# Nanobody swaps against a bacterial DUF2007 domain-containing protein

Target, the DUF2007 domain-containing protein: MNWVTVHKANGVTAAEILKNMLESFGIPARVSYEAAGKIYGLTMDGMGVAALLVPENRAQEAQDILAEHFTVEA

Starting nanobody, numbered sequentially along the chain: QVQLVESGGGLVQAGGSLRLSCTASGRTSGIFIMAWFRQAPGKERDRVSAILIRSGKTWYHDSVKGRFTISRDNAKNTVYLQMNSLKPEDTAVYYCAAYVRSPSDPYAFTIYWGQGTQVTVSS

Structure prediction before any mutation:
Amino acid sequence: MNWVTVHKANGVTAAEILKNMLESFGIPARVSYEAAGKIYGLTMDGMGVAALLVPENRAQEAQDILAEHFTVEA
Amino acid sequence: QVQLVESGGGLVQAGGSLRLSCTASGRTSGIFIMAWFRQAPGKERDRVSAILIRSGKTWYHDSVKGRFTISRDNAKNTVYLQMNSLKPEDTAVYYCAAYVRSPSDPYAFTIYWGQGTQVTVSS
């Protein structure tokens, strides 16, 4: 089963919050700092871009949920 | 700050139907998702269905697709779960949940839970 990125957050803390939301929907989720930070070679807690990944077969569902959370800004 | 009141649970024979209701009150303007979860004895709480408030999109766990329907009445801050063709494995406490945006942090949210309503499906 492939894991795909559905969101890139500003910091690992923001990504963990969104991970908790997806997990409450029963969607497995992972936060990967390496996917975003590997090029720069420096990683600290809550710094840089963190990727939020889900199984490929749950990606559209996850994207819909995340869009609902953020639509106030539109 | 959000209160959720469920109703509609009960005892029903397999193949029967029940309709659950959940009404939200309090600071409801930040609600962006309403959902139904269930928890059987000795099991973890699982999401059964959800409705995305702005888009109106619905989600169903595969085990209930085609049998359960979530809907809402925005004027009353109420969501419903119509449960048809009930099976003994649907027996659980059903919880309403509301996902509420934090006003101070664009990433933060809180999940408010109802107290639950028992659904028992006899064979």

All structures here were computed, and the effect of each swap was inferred from those predictions rather than measured.

## R101->D

R101->D, in the binder's CDR3, was predicted to be neutral. Arginine had hydrogen-bonded to the backbone of target E68 and H69, whereas aspartate bonded only to H69. The arginine's bonds seemed dispensable, and the starting design remained the running best.

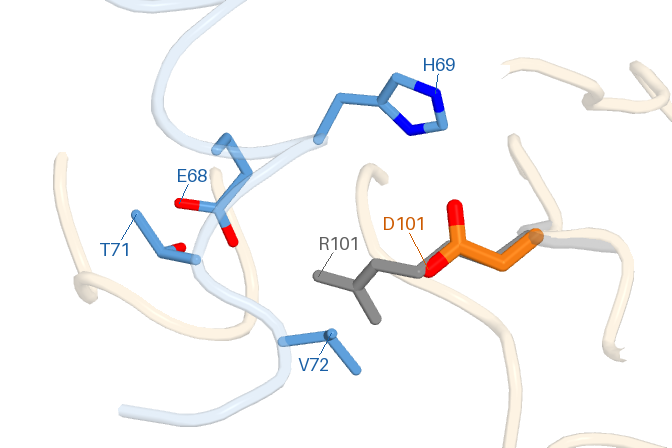
R101->D beside target E68, H69, T71 and V72, with the old side chain gray, the new one orange and target residues blue. Each close-up shows one of several predicted models, with close polar atoms joined by dashes; the text counts only contacts that most of the models share.

## D105->S

With D105->S, the modelled interface was essentially unchanged. Neither residue at this CDR3 position made steady contact with the target, and the swap was not kept.

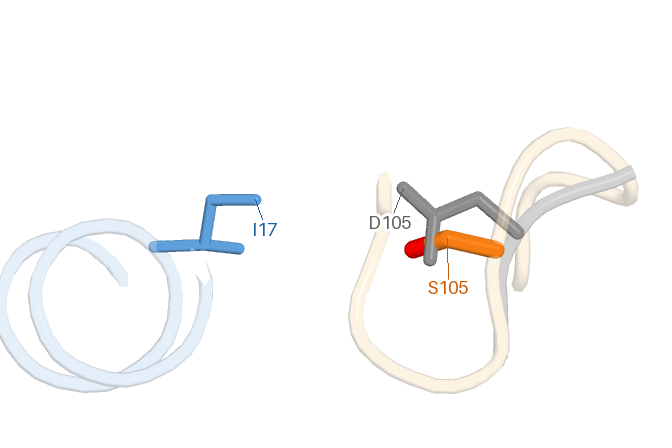
D105->S, shown with target I17.

## P103->E

P103->E was also predicted to be neutral and was set aside. It replaced a rigid CDR3 proline with a flexible, charged residue, but neither engaged the target.

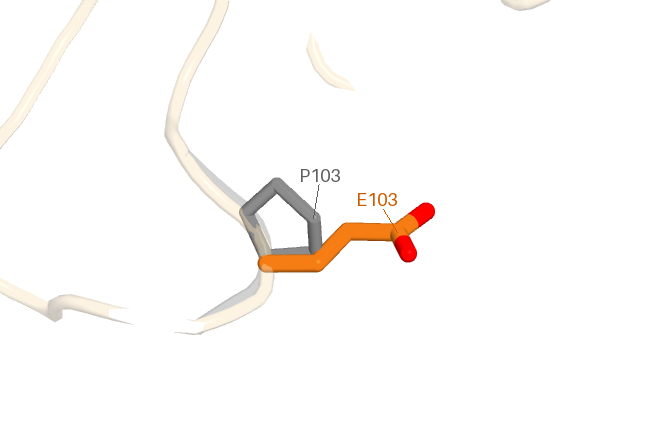
P103->E, with no target residue near enough to be drawn.

## Y107->L + F109->L

The modelled interface deteriorated with Y107->L + F109->L. In CDR3, Y107 had lain against target A14, I17, L18 and F70, and F109 against I17 and M21. The candidate could not be placed reliably on the target. Leucines may be too small to cover this hydrophobic patch, though the two swaps' effects could not be separated.

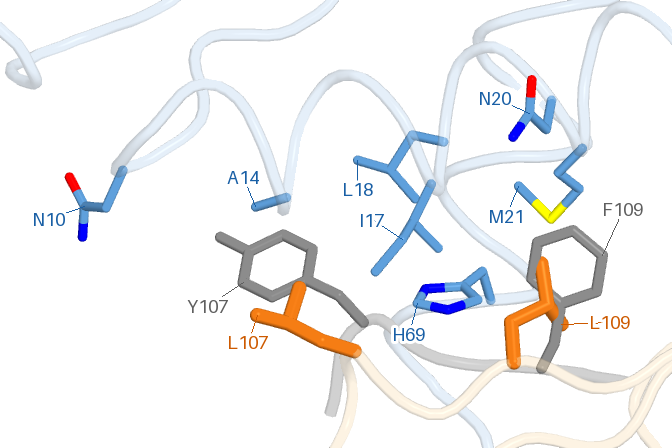
Y107->L + F109->L near target A14, I17, L18, M21 and H69.

## F32->W + R54->W

F32->W + R54->W was predicted to be deleterious. F32, in CDR1, had nestled against target M21, E68 and H69, while R54, in CDR2, had touched and hydrogen-bonded to target T71. No dependable binding mode emerged for the candidate. Crowding at position 32 or loss of the arginine's contacts could each have contributed.

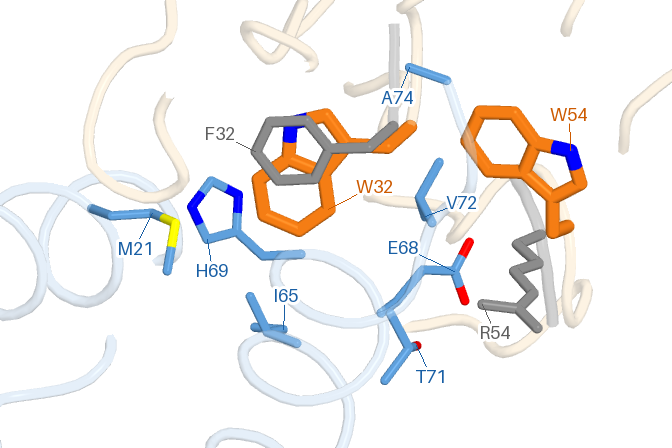
F32->W + R54->W near target M21, E68, H69 and T71.

## F32->L + Y107->G

Under F32->L + Y107->G, the modelled interface deteriorated, and the binder's placement became uncertain. The pair removed the rings that had covered target M21 and the patch around A14, L18 and F70. Lost hydrophobic burial is a plausible cause, but neither swap could be blamed individually.

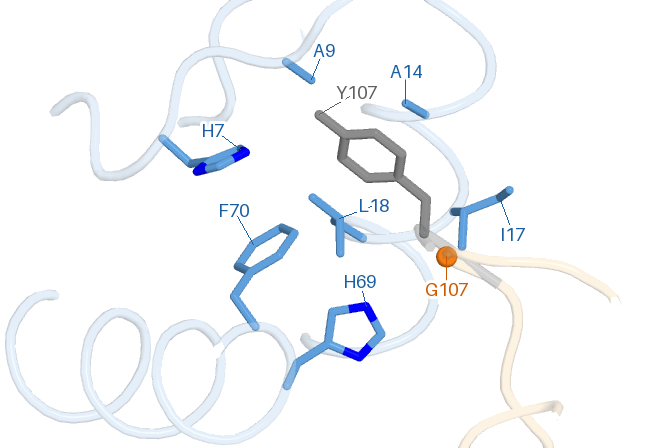
Y107->G, one of the two swaps, near target A14, I17, L18, H69 and F70.

## L52->R

L52->R was predicted to be strongly deleterious. This CDR2 leucine had rested on target D64, I65 and E68, and with arginine the complex had no reliable arrangement. Two acidic neighbours might seem to invite a positive charge, but the result suggests a need for compact, nonpolar packing against I65 and the carbon atoms of those acids.

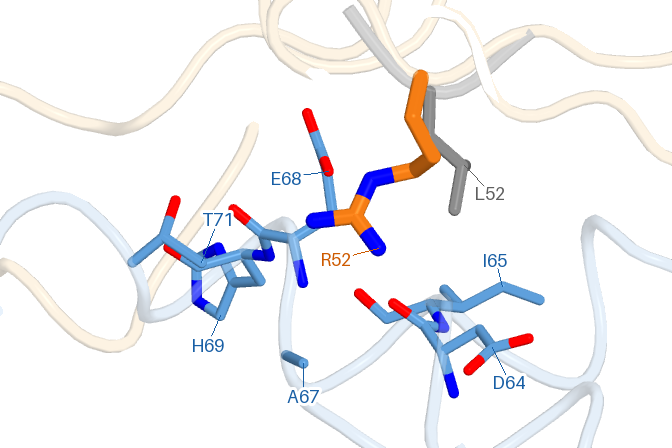
L52->R laid onto the earlier design's pose, near target D64, I65, E68 and H69.

## D105->N

D105->N left the modelled interface about where it was. Asparagine, like aspartate and serine, found no lasting target partner, so charge here appeared unimportant. The starting design was still the running best.

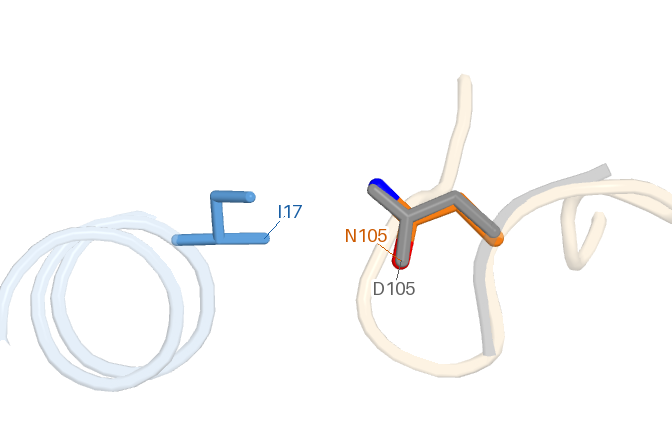
D105->N, shown with target I17.

## L52->I + S55->E

The modelled interface deteriorated sharply with L52->I + S55->E, and no trustworthy docking remained to inspect. Binder S55 had hydrogen-bonded to target E68 through both backbone and side chain. Glutamate would lose that hydroxyl and bring like charges together, while isoleucine's branching might fit target I65 less well than leucine's. Either or both could account for the drop.

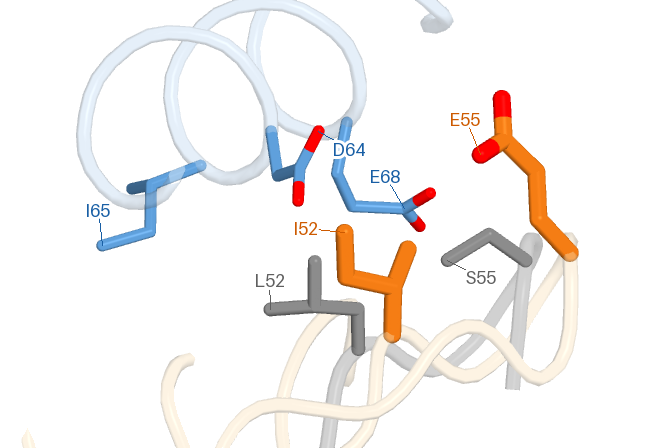
L52->I + S55->E beside target D64, I65 and E68.

## A108->G

A108->G was predicted to be beneficial and became the running best. Both alanine and glycine only grazed target I17 and H69, so the contact changes lay elsewhere. Binder I33 gained packing on target I65, and binder R101 traded its hydrogen bonds to the backbone of target E68 and H69 for packing on H69. Glycine's flexibility may have let CDR3 settle differently.

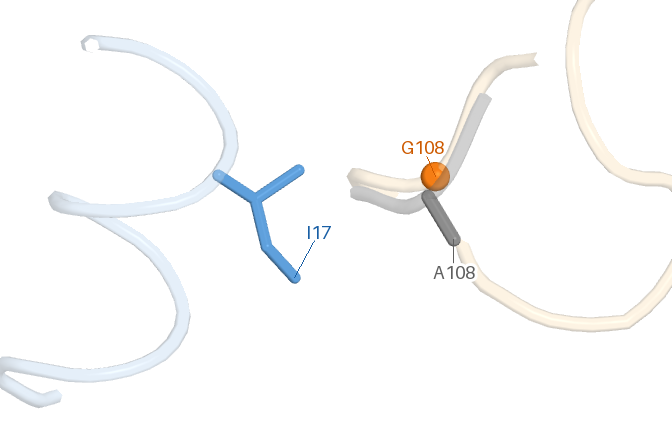
A108->G next to target I17.

## R101->E

On the new running best, R101->E was predicted to be deleterious. Arginine had leaned on target H69, whereas glutamate merely brushed H69 and V72. Binder I33 also lost target I65, and binder Y107 lost target I17. Aspartate had been tolerated before A108->G, so negative charge alone is an unconvincing explanation. The arginine's newly acquired packing may have mattered more.

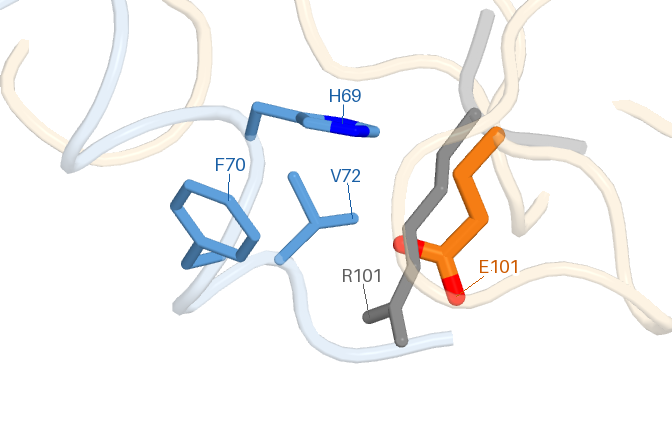
R101->E near target H69, F70 and V72.

## Y107->A

The modelled interface deteriorated with Y107->A. Of the tyrosine's four packing partners on the target, alanine retained only A14, giving up I17, L18 and F70 along with a backbone hydrogen bond to H69. Binder R101 recovered its bonds to the backbone of target E68 and H69, but that did not compensate. This single swap pointed to the tyrosine as a hydrophobic anchor.

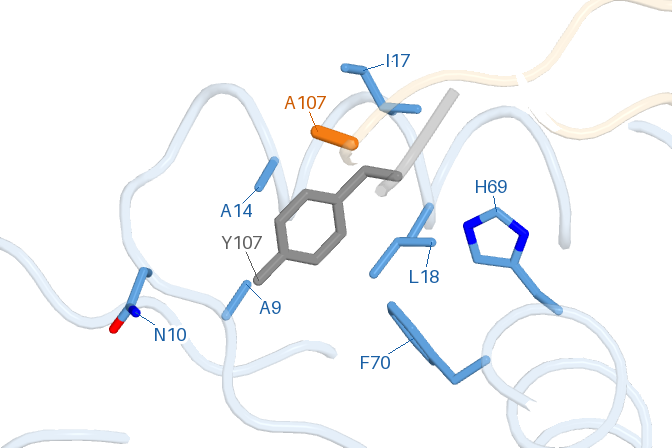
Y107->A near target A14, I17, L18, H69 and F70.

## I53->L

I53->L was predicted to be neutral and was not retained. Both residues hydrogen-bonded to target E68 through the CDR2 backbone, which presumably made the change in side-chain branching immaterial.

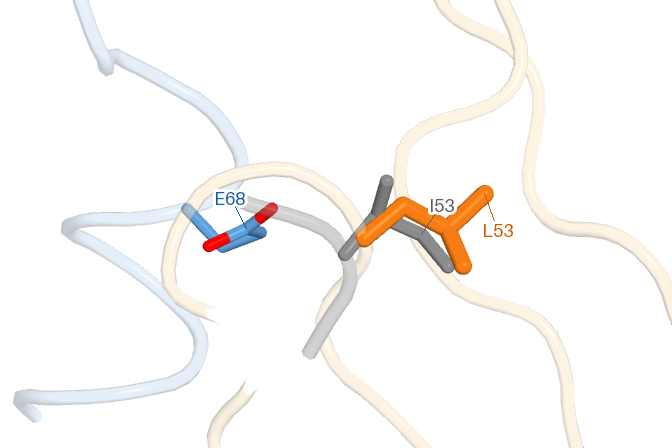
I53->L beside target E68.

## W59->S

The modelled interface improved with W59->S, which joined A108->G in the running best. The CDR2 tryptophan had pressed against target E61 and hydrogen-bonded to it, while serine only skimmed F25 and E61. Binder Y99 also stopped packing on target S24. These losses do not explain the gain, although a small polar residue might suit this charged part of the surface better than a bulky ring.

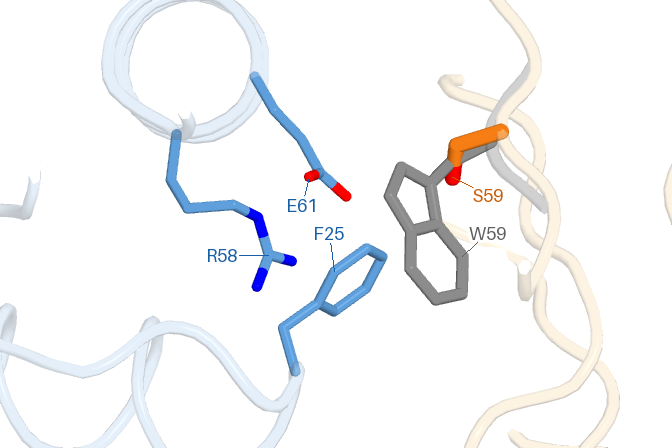
W59->S near target F25, R58 and E61.

## R27->H + Y107->E

R27->H + Y107->E was predicted to be deleterious. Position 27, in CDR1, had no stable target contact before or after. Glutamate at 107 still reached target A14, L18 and F70 and kept the backbone bond to H69, but lost I17. Packing of binder I33 on target I65 and binder R101 on target H69 also disappeared. A charge on the hydrophobic patch is the likelier cause, though it was not tested alone.

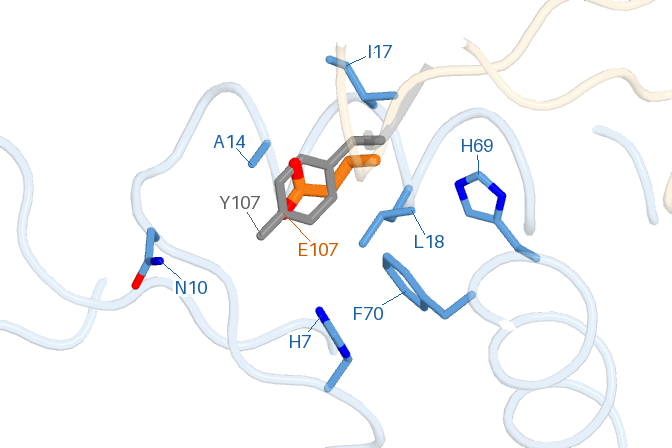
Y107->E, one of the two swaps, near target A14, I17, L18, H69 and F70.

## I33->A + P106->M

With I33->A + P106->M, the modelled interface improved, and both swaps entered the running best. In CDR1, alanine kept isoleucine's contact with target F25 but not with I65. In CDR3, methionine settled onto target F70, which proline had only grazed. Binder Y99 regained packing on target S24, and binder R101 hydrogen-bonded to the backbone of target F70. Meanwhile, binder R47 lost a salt bridge with target E61, and binder R54 stopped packing on target T71. Better coverage of F70 could explain the gain, but neither swap was tried separately.

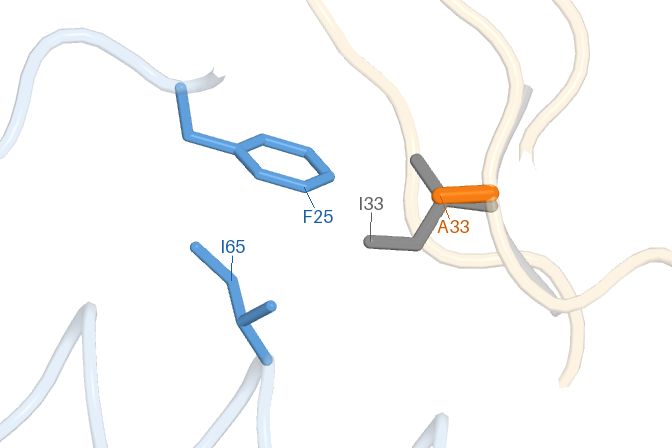
I33->A, one of the two swaps, near target F25 and I65.

## The final design

The best design carried I33->A + W59->S + P106->M + A108->G. Its interface was confidently modelled and predicted to be far better than that of the starting nanobody.

Final sequence: QVQLVESGGGLVQAGGSLRLSCTASGRTSGIFAMAWFRQAPGKERDRVSAILIRSGKTSYHDSVKGRFTISRDNAKNTVYLQMNSLKPEDTAVYYCAAYVRSPSDMYGFTIYWGQGTQVTVSS

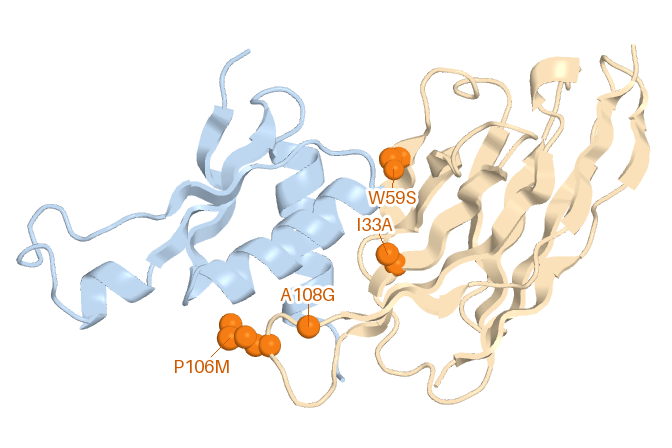
The final complex, with the target pale blue, the binder pale orange and the side chains that differ from the start as orange spheres.

## What this target wants from a binder

The predictions favored large hydrophobic side chains over the target's nonpolar helical surface. Binder Y107 covered target A9, A14, L18 and F70, and every candidate that replaced it fared worse. Binder F109 covered target I17 and M21, and binder F32 lay against M21, E68, H69 and V72, though these two rings were only swapped in pairs with other residues. Target F25 was surrounded by binder A33, R47, A50 and Y99, of which only position 33 was varied.

At the acidic stretch around target D64 and E68, the predictions favored leucine at binder position 52, flanked by polar partners: the backbone of 53 to 55 and the S55 hydroxyl for E68, and K57 for D64. They also favored a small residue at 59, glycine at 108 with arginine at 101, and alanine at 33 together with methionine at 106. Positions 53, 103 and 105 tolerated the swaps tried.

The changes to avoid, by these predictions, were arginine at 52, a smaller side chain at 107, glutamate at 101 once G108 was present, and probably an acid at 55 or 107.